Student: What is the target, and where does the binder sit?

Tutor: It is an AraC family transcriptional regulator from Eubacteriales, possibly just one domain. A nanobody sits against a site made of helices, strands and loops. All structures and binding outcomes here are predictions from modeled interfaces, not measurements.

Student: The target sequence is: MMFKGIGRTFSTENDQQYETIGAFWDELAAKYGRANLQGLGYGWTNRSIEYVIGLIDGEIDGADRTVELPDTGWVTVRGKTADLGKIYEKIYQEGRLSNEIERFTDSGDCEIMYRR

The starting nanobody is: QVKLQESGGGLVQPGESLTLSCAVSVRFFSVRIMGWYRQAPGKQREMVASITTDGTTNYLDSVKGRFTVSRDNTKNTVKLQMNSLKPEDTAIYYCNADVRIYGVTLSYWGQGTQVTVSS

In silico complex, binder last:
Amino acid sequence: MMFKGIGRTFSTENDQQYETIGAFWDELAAKYGRANLQGLGYGWTNRSIEYVIGLIDGEIDGADRTVELPDTGWVTVRGKTADLGKIYEKIYQEGRLSNEIERFTDSGDCEIMYRR
Amino acid sequence: QVKLQESGGGLVQPGESLTLSCAVSVRFFSVRIMGWYRQAPGKQREMVASITTDGTTNYLDSVKGRFTVSRDNTKNTVKLQMNSLKPEDTAIYYCNADVRIYGVTLSYWGQGTQVTVSS
């Protein structure tokens, strides 16, 4: 699988990535529509995460990063966006991820794909 | 699980002061906006005060100059200092927090704490 989009490196010091990735999402959602985008988290270090907003097997205007992802080993969780906190809390309690892909619909549904 | 716990409500006389406190228990995610809402019997819930991570505040017009919101970002605690209390301030006060979870922001609420200003 190929994930193509606009990519940035975010610091994870003091858990700041949750705010700064959120601001990145807001910027791109305003331009492209949140339901038309997916988010890829990968490449964690002790101090950073890589994050790309774009599409799996597609491309948005201005894409500057392509990430090749494995075709297998994915776990998929579907639910309501209002429950997203519970979904991630459960996923993260079991350990670190190698990859996570998230998407949201206008109808209030979410899908999280992840690999350990 | 995100959990909010209010404290500091009670019964007071007009002109007295109370301090409300709310602790936000969150793991893994950023608490962006915290604040206070209130609901009197038979009325709609209304925003009283809010505060962002960087300290930007907003207040209901009727409480400006009397109420002060503050937060401790290390403890994820928000406080509401209520001075010069009036009978019309009588309400259940609810803590509120907006939490960023990557591509979305979700709003969470406490159970409420009663403030009663005797008439």

What touches what?

Tutor: Numbering runs sequentially along each chain, with no antibody scheme. The binder's CDR1 residues F28 and F29 lie against target tyrosines, and its R32 pairs with target E19. Binder CDR3 residues from R100 to L106 make most other contacts.

Student: If the binder carried G103->A, in CDR3, would it lose grip?

Tutor: No, its grip is predicted to tighten. Alanine keeps the backbone hydrogen bond to target R34 and adds packing against W25, R34 and F104. Its methyl probably fills a small space, outweighing a lost hydrogen bond from binder Y102 to target E100. This becomes the best design so far.

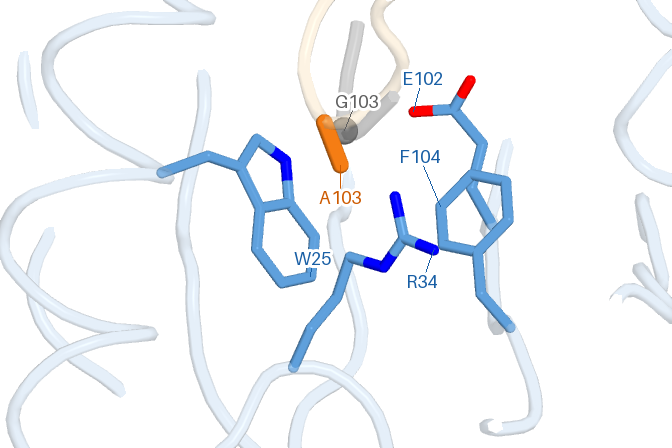
G103->A beside target W25, R34, E102 and F104, with the old side chain gray, the new one orange and target residues blue. The close-ups each come from a single predicted structure, whose polar contacts are dashed; only those that persist from model to model count as bonds in the text.

Student: Would I101->S + Y102->K + A103->G raise or lower binding?

Tutor: Raise it, by prediction. Serine gives up isoleucine's packing on target Y18, L84 and Y88, and glycine gives up the methyl contacts. Lysine still lies along target Y18, I21 and Y51 and adds a salt bridge to E100. That pairing may help, but no change is isolated. All three carry forward.

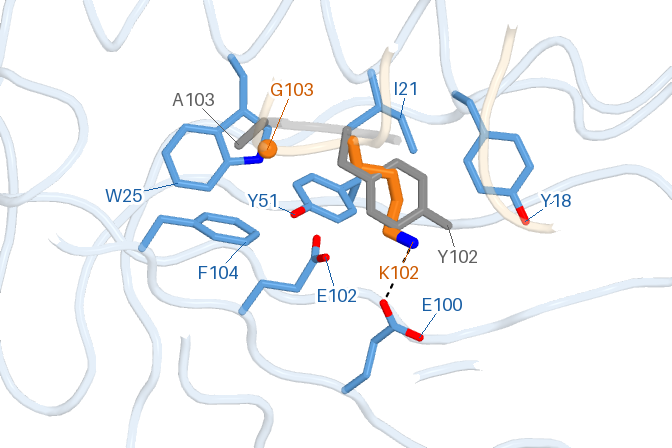
Y102->K and A103->G near target Y18, I21, W25, Y51, E100 and F104.

Student: Is F29->W + R32->K + G103->A predicted to bind more strongly?

Tutor: No, more weakly. At binder position 29, contact shifts from target G85 to L84. K32 touches target E19 without arginine's salt bridge, while alanine regains W25 and F104. The lost bridge could matter, though the changes are entangled. The step 2 design stays.

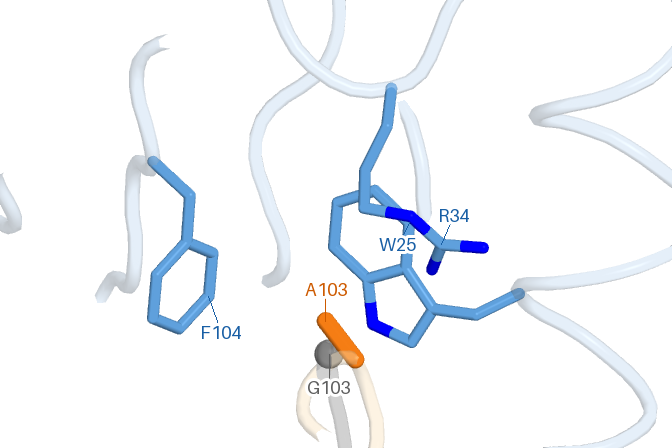
G103->A with target W25, R34 and F104.

Student: Is F28->N likely to hurt?

Tutor: Yes, the predicted loss is large. Phenylalanine spans target Y18, Y88, E89 and Y92, whereas asparagine reaches only Y18. Its new hydrogen bond there apparently cannot replace a broad ring against an aromatic patch.

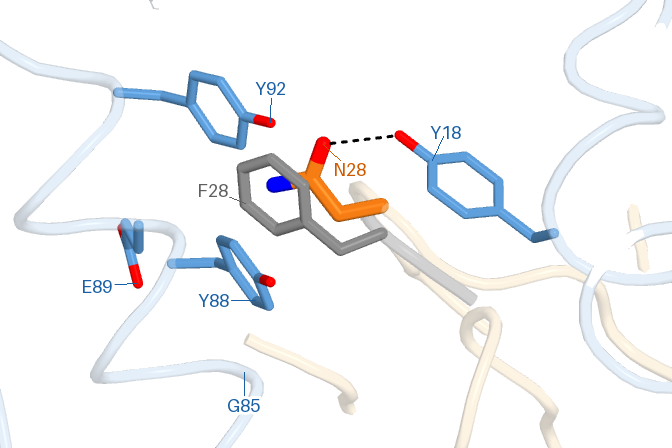
F28->N with target Y18, G85, Y88, E89 and Y92.

Student: What is expected of G103->K?

Tutor: Binding is likely far weaker than for the best design so far, and no reliable pose emerges. Glycine's backbone bonds to target R34, so a long, positive side chain might be crowded and repelled there.

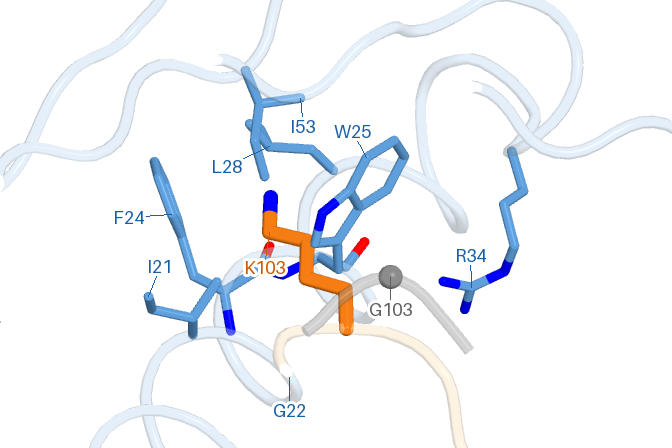
G103->K laid onto the earlier design's pose, near target I21, F24, W25 and R34.

Student: Would R32->L loosen the grip?

Tutor: Yes, greatly, in the prediction. The model cannot place this variant confidently. Leucine has no charge to sustain the salt bridge to target E19, a plausible cause.

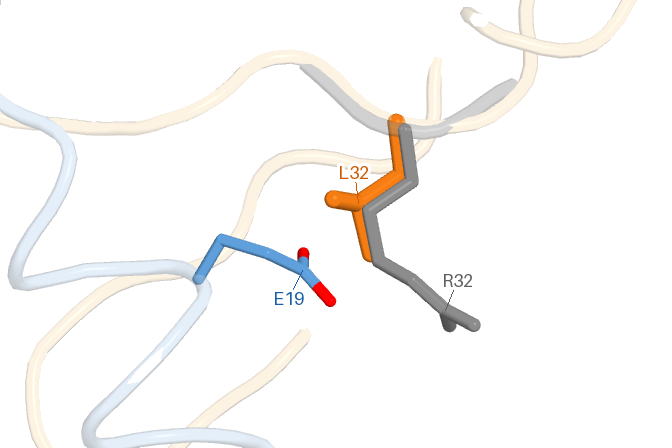
R32->L laid onto the earlier design's pose, beside target E19.

Student: Which way would S30->E move binding?

Tutor: Sharply down, the model suggests, with no dependable pose. This CDR1 serine only grazes target Y18 and E19. Glutamate would bring bulk and negative charge beside E19, which may repel it.

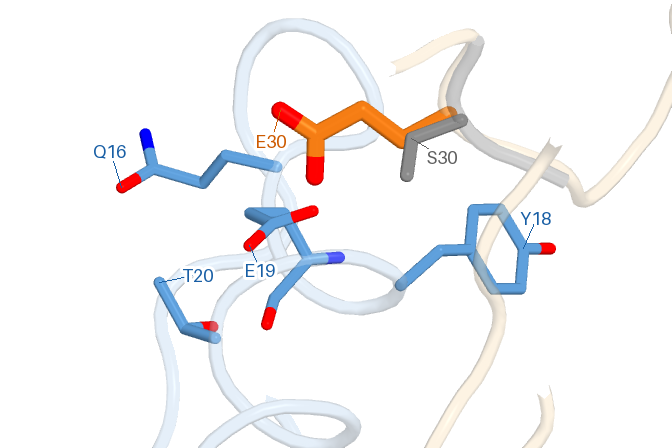
S30->E laid onto the earlier design's pose, near target Q16, Y18, E19 and T20.

Student: Does F28->M bind more strongly?

Tutor: No, it is predicted to bind far more weakly, and its placement is uncertain. Methionine is hydrophobic but flexible, and may be a poor substitute for a flat ring against the target's tyrosines.

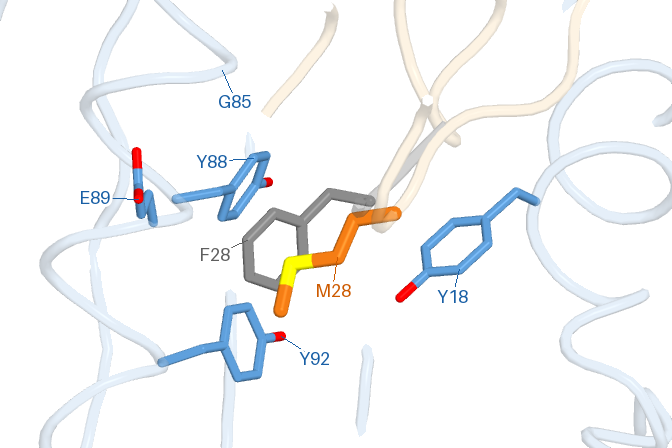
F28->M with target Y18, G85, Y88, E89 and Y92.

Student: Would F28->H + S30->R + R100->M harm the interaction?

Tutor: Yes, severely, by prediction, leaving no trustworthy pose. The ring at 28 becomes more polar, position 30 grows, and binder R100 loses the charge that pairs with target E19 and D26. Any of these could be responsible.

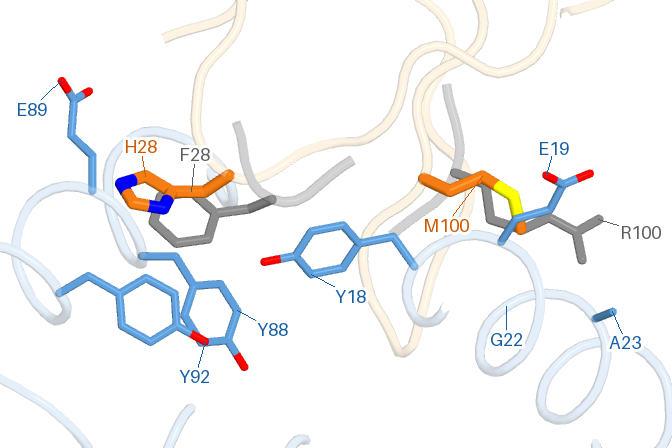
R100->M and F28->H near target Y18, E19, G22, Y88 and Y92.

Student: What is the forecast for R100->T + K102->E + V104->M?

Tutor: Binding is likely much impaired, and the pose is unresolved. Two positive residues facing target acids disappear, and a glutamate arrives near target E100 and E102. Methionine also replaces a compact valine against target T81 and F104. Charge mismatch is plausible but not isolated.

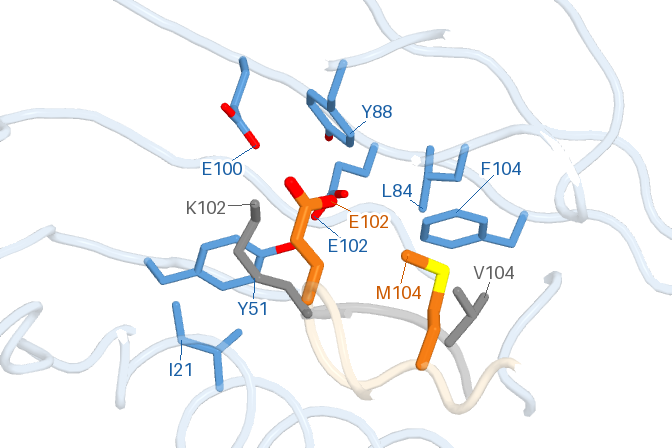
K102->E and V104->M laid onto the earlier design's pose, near target Y51, L84, Y88, E100, E102 and F104.

Student: Would F29->T cost the binder its grip?

Tutor: Yes, the computed grip is far looser, with no convincing pose. In the best design so far, F29 packs only against target G85, so its contacts do not explain a loss this large.

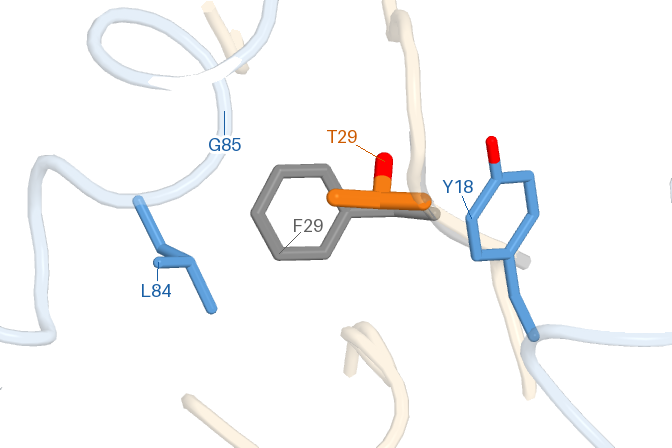
F29->T with target Y18, L84 and G85.

Student: Would G103->A alone now raise or lower binding?

Tutor: It is expected to raise it. Alanine again packs against target W25 and F104 and keeps the R34 bond. Binder K102 gains a salt bridge to target E102 and a backbone bond to Y18, and binder S30 bonds to target D15, although binder R100 loses its E19 bridge. This change carries forward, and it suggests that step 3 suffered from its CDR1 changes.

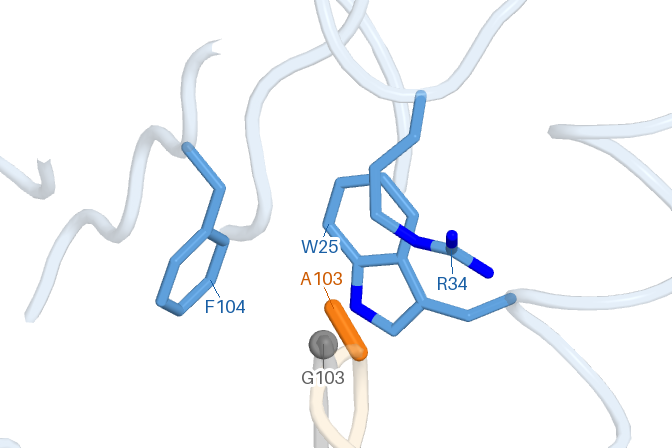
G103->A beside target W25, R34 and F104.

Student: Is A103->D predicted to bind more strongly?

Tutor: No, far more weakly, and without a credible pose. Aspartate might seem a partner for target R34, but it puts charge where the methyl meets W25 and F104. With lysine also faring badly, this spot seems to suit something small and uncharged.

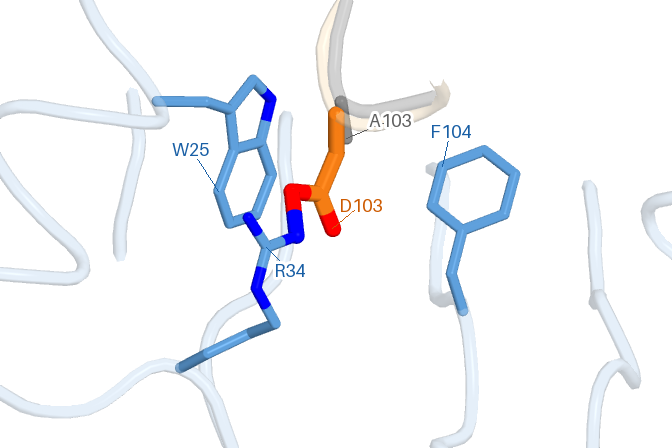
A103->D with target W25, R34 and F104.

Student: Is F28->M likely to hurt with A103 in place?

Tutor: Yes, the predicted drop is again large. Methionine touches target Y18, Y88 and Y92 but misses E89. Binder V104 and L106 also lose contact with target L84 and A82, respectively, so the ring may help seat the wider interface.

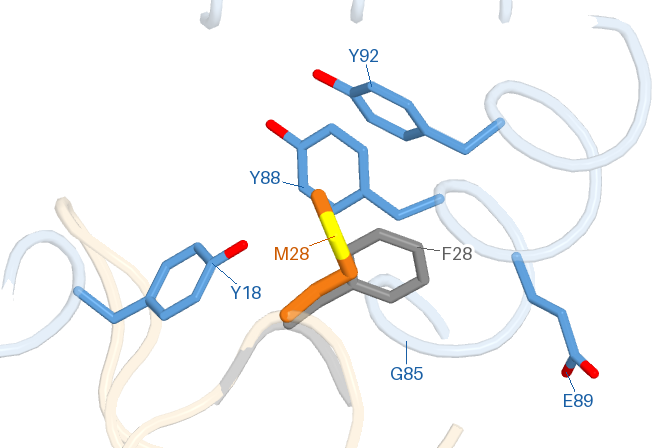
F28->M among target Y18, G85, Y88, E89 and Y92.

Student: What is the outlook for R100->D?

Tutor: Predicted binding is far weaker. Arginine packs on target E19 and G22, bonds to the G22 backbone and pairs with D26, despite lying near positive R34. Aspartate only brushes Y18 and E19, and binder R32 loses its E19 bridge too. A short, negative side chain seems ill suited to this acidic stretch.

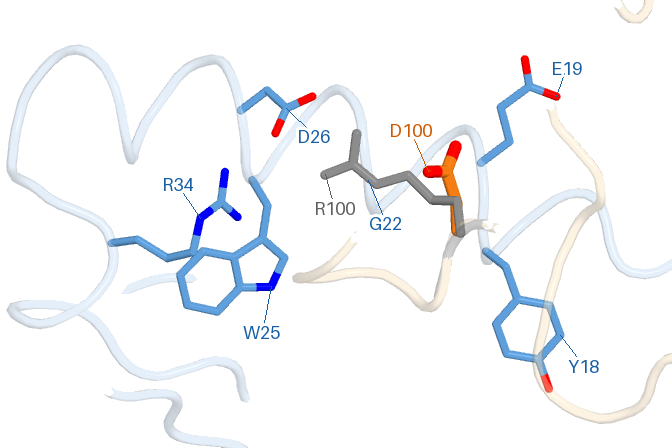
R100->D with target Y18, E19, G22, W25, D26 and R34.

Student: Would K102->F weaken the grip?

Tutor: Yes, it is predicted to loosen. Phenylalanine keeps packing on target Y18, I21 and Y51 and adds Q17, but loses the salt bridges to E100 and E102 and the backbone bond to Y18. Packing alone apparently falls short, so lysine stays.

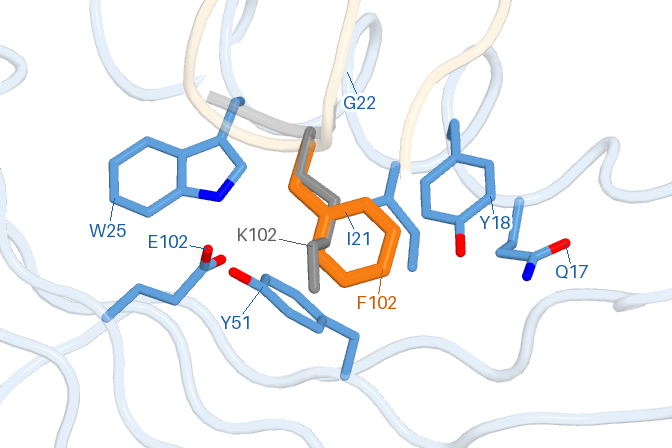
K102->F with target Q17, Y18, I21, Y51 and E102.

Student: Which design is best overall?

Tutor: The one from step 12, carrying I101->S + Y102->K + G103->A. It is predicted to bind far better than the start, with moderate confidence in its interface.

Its sequence is: QVKLQESGGGLVQPGESLTLSCAVSVRFFSVRIMGWYRQAPGKQREMVASITTDGTTNYLDSVKGRFTVSRDNTKNTVKLQMNSLKPEDTAIYYCNADVRSKAVTLSYWGQGTQVTVSS

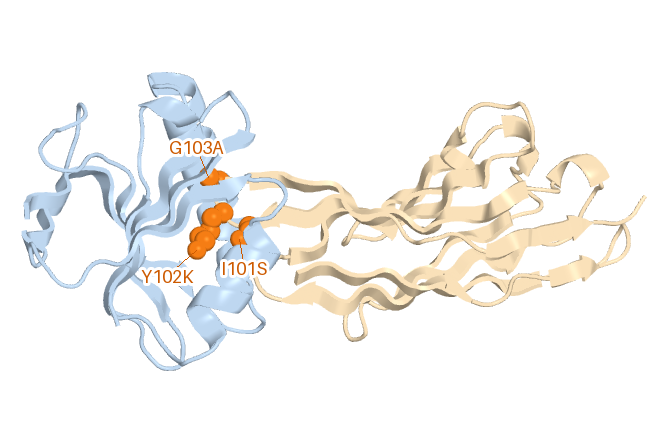
The final complex, with the target pale blue, the binder pale orange and side chains that differ from the start as orange spheres.

Student: What does this target want from a binder?

Tutor: In CDR1, the predictions favor phenylalanine at 28 against the target's tyrosines, phenylalanine at 29, and arginine at 32 facing target E19. In CDR3, they favor arginine at 100 for target D26, lysine at 102 for target E100 and E102, and alanine at 103 against target W25 and F104. Binder V104 and L106 add hydrophobic contacts, though neither is tested alone. The predictions argue against losing the rings at 28 or 29, removing those positive charges, putting acids at 30 or 100, and placing a larger, charged residue at 103.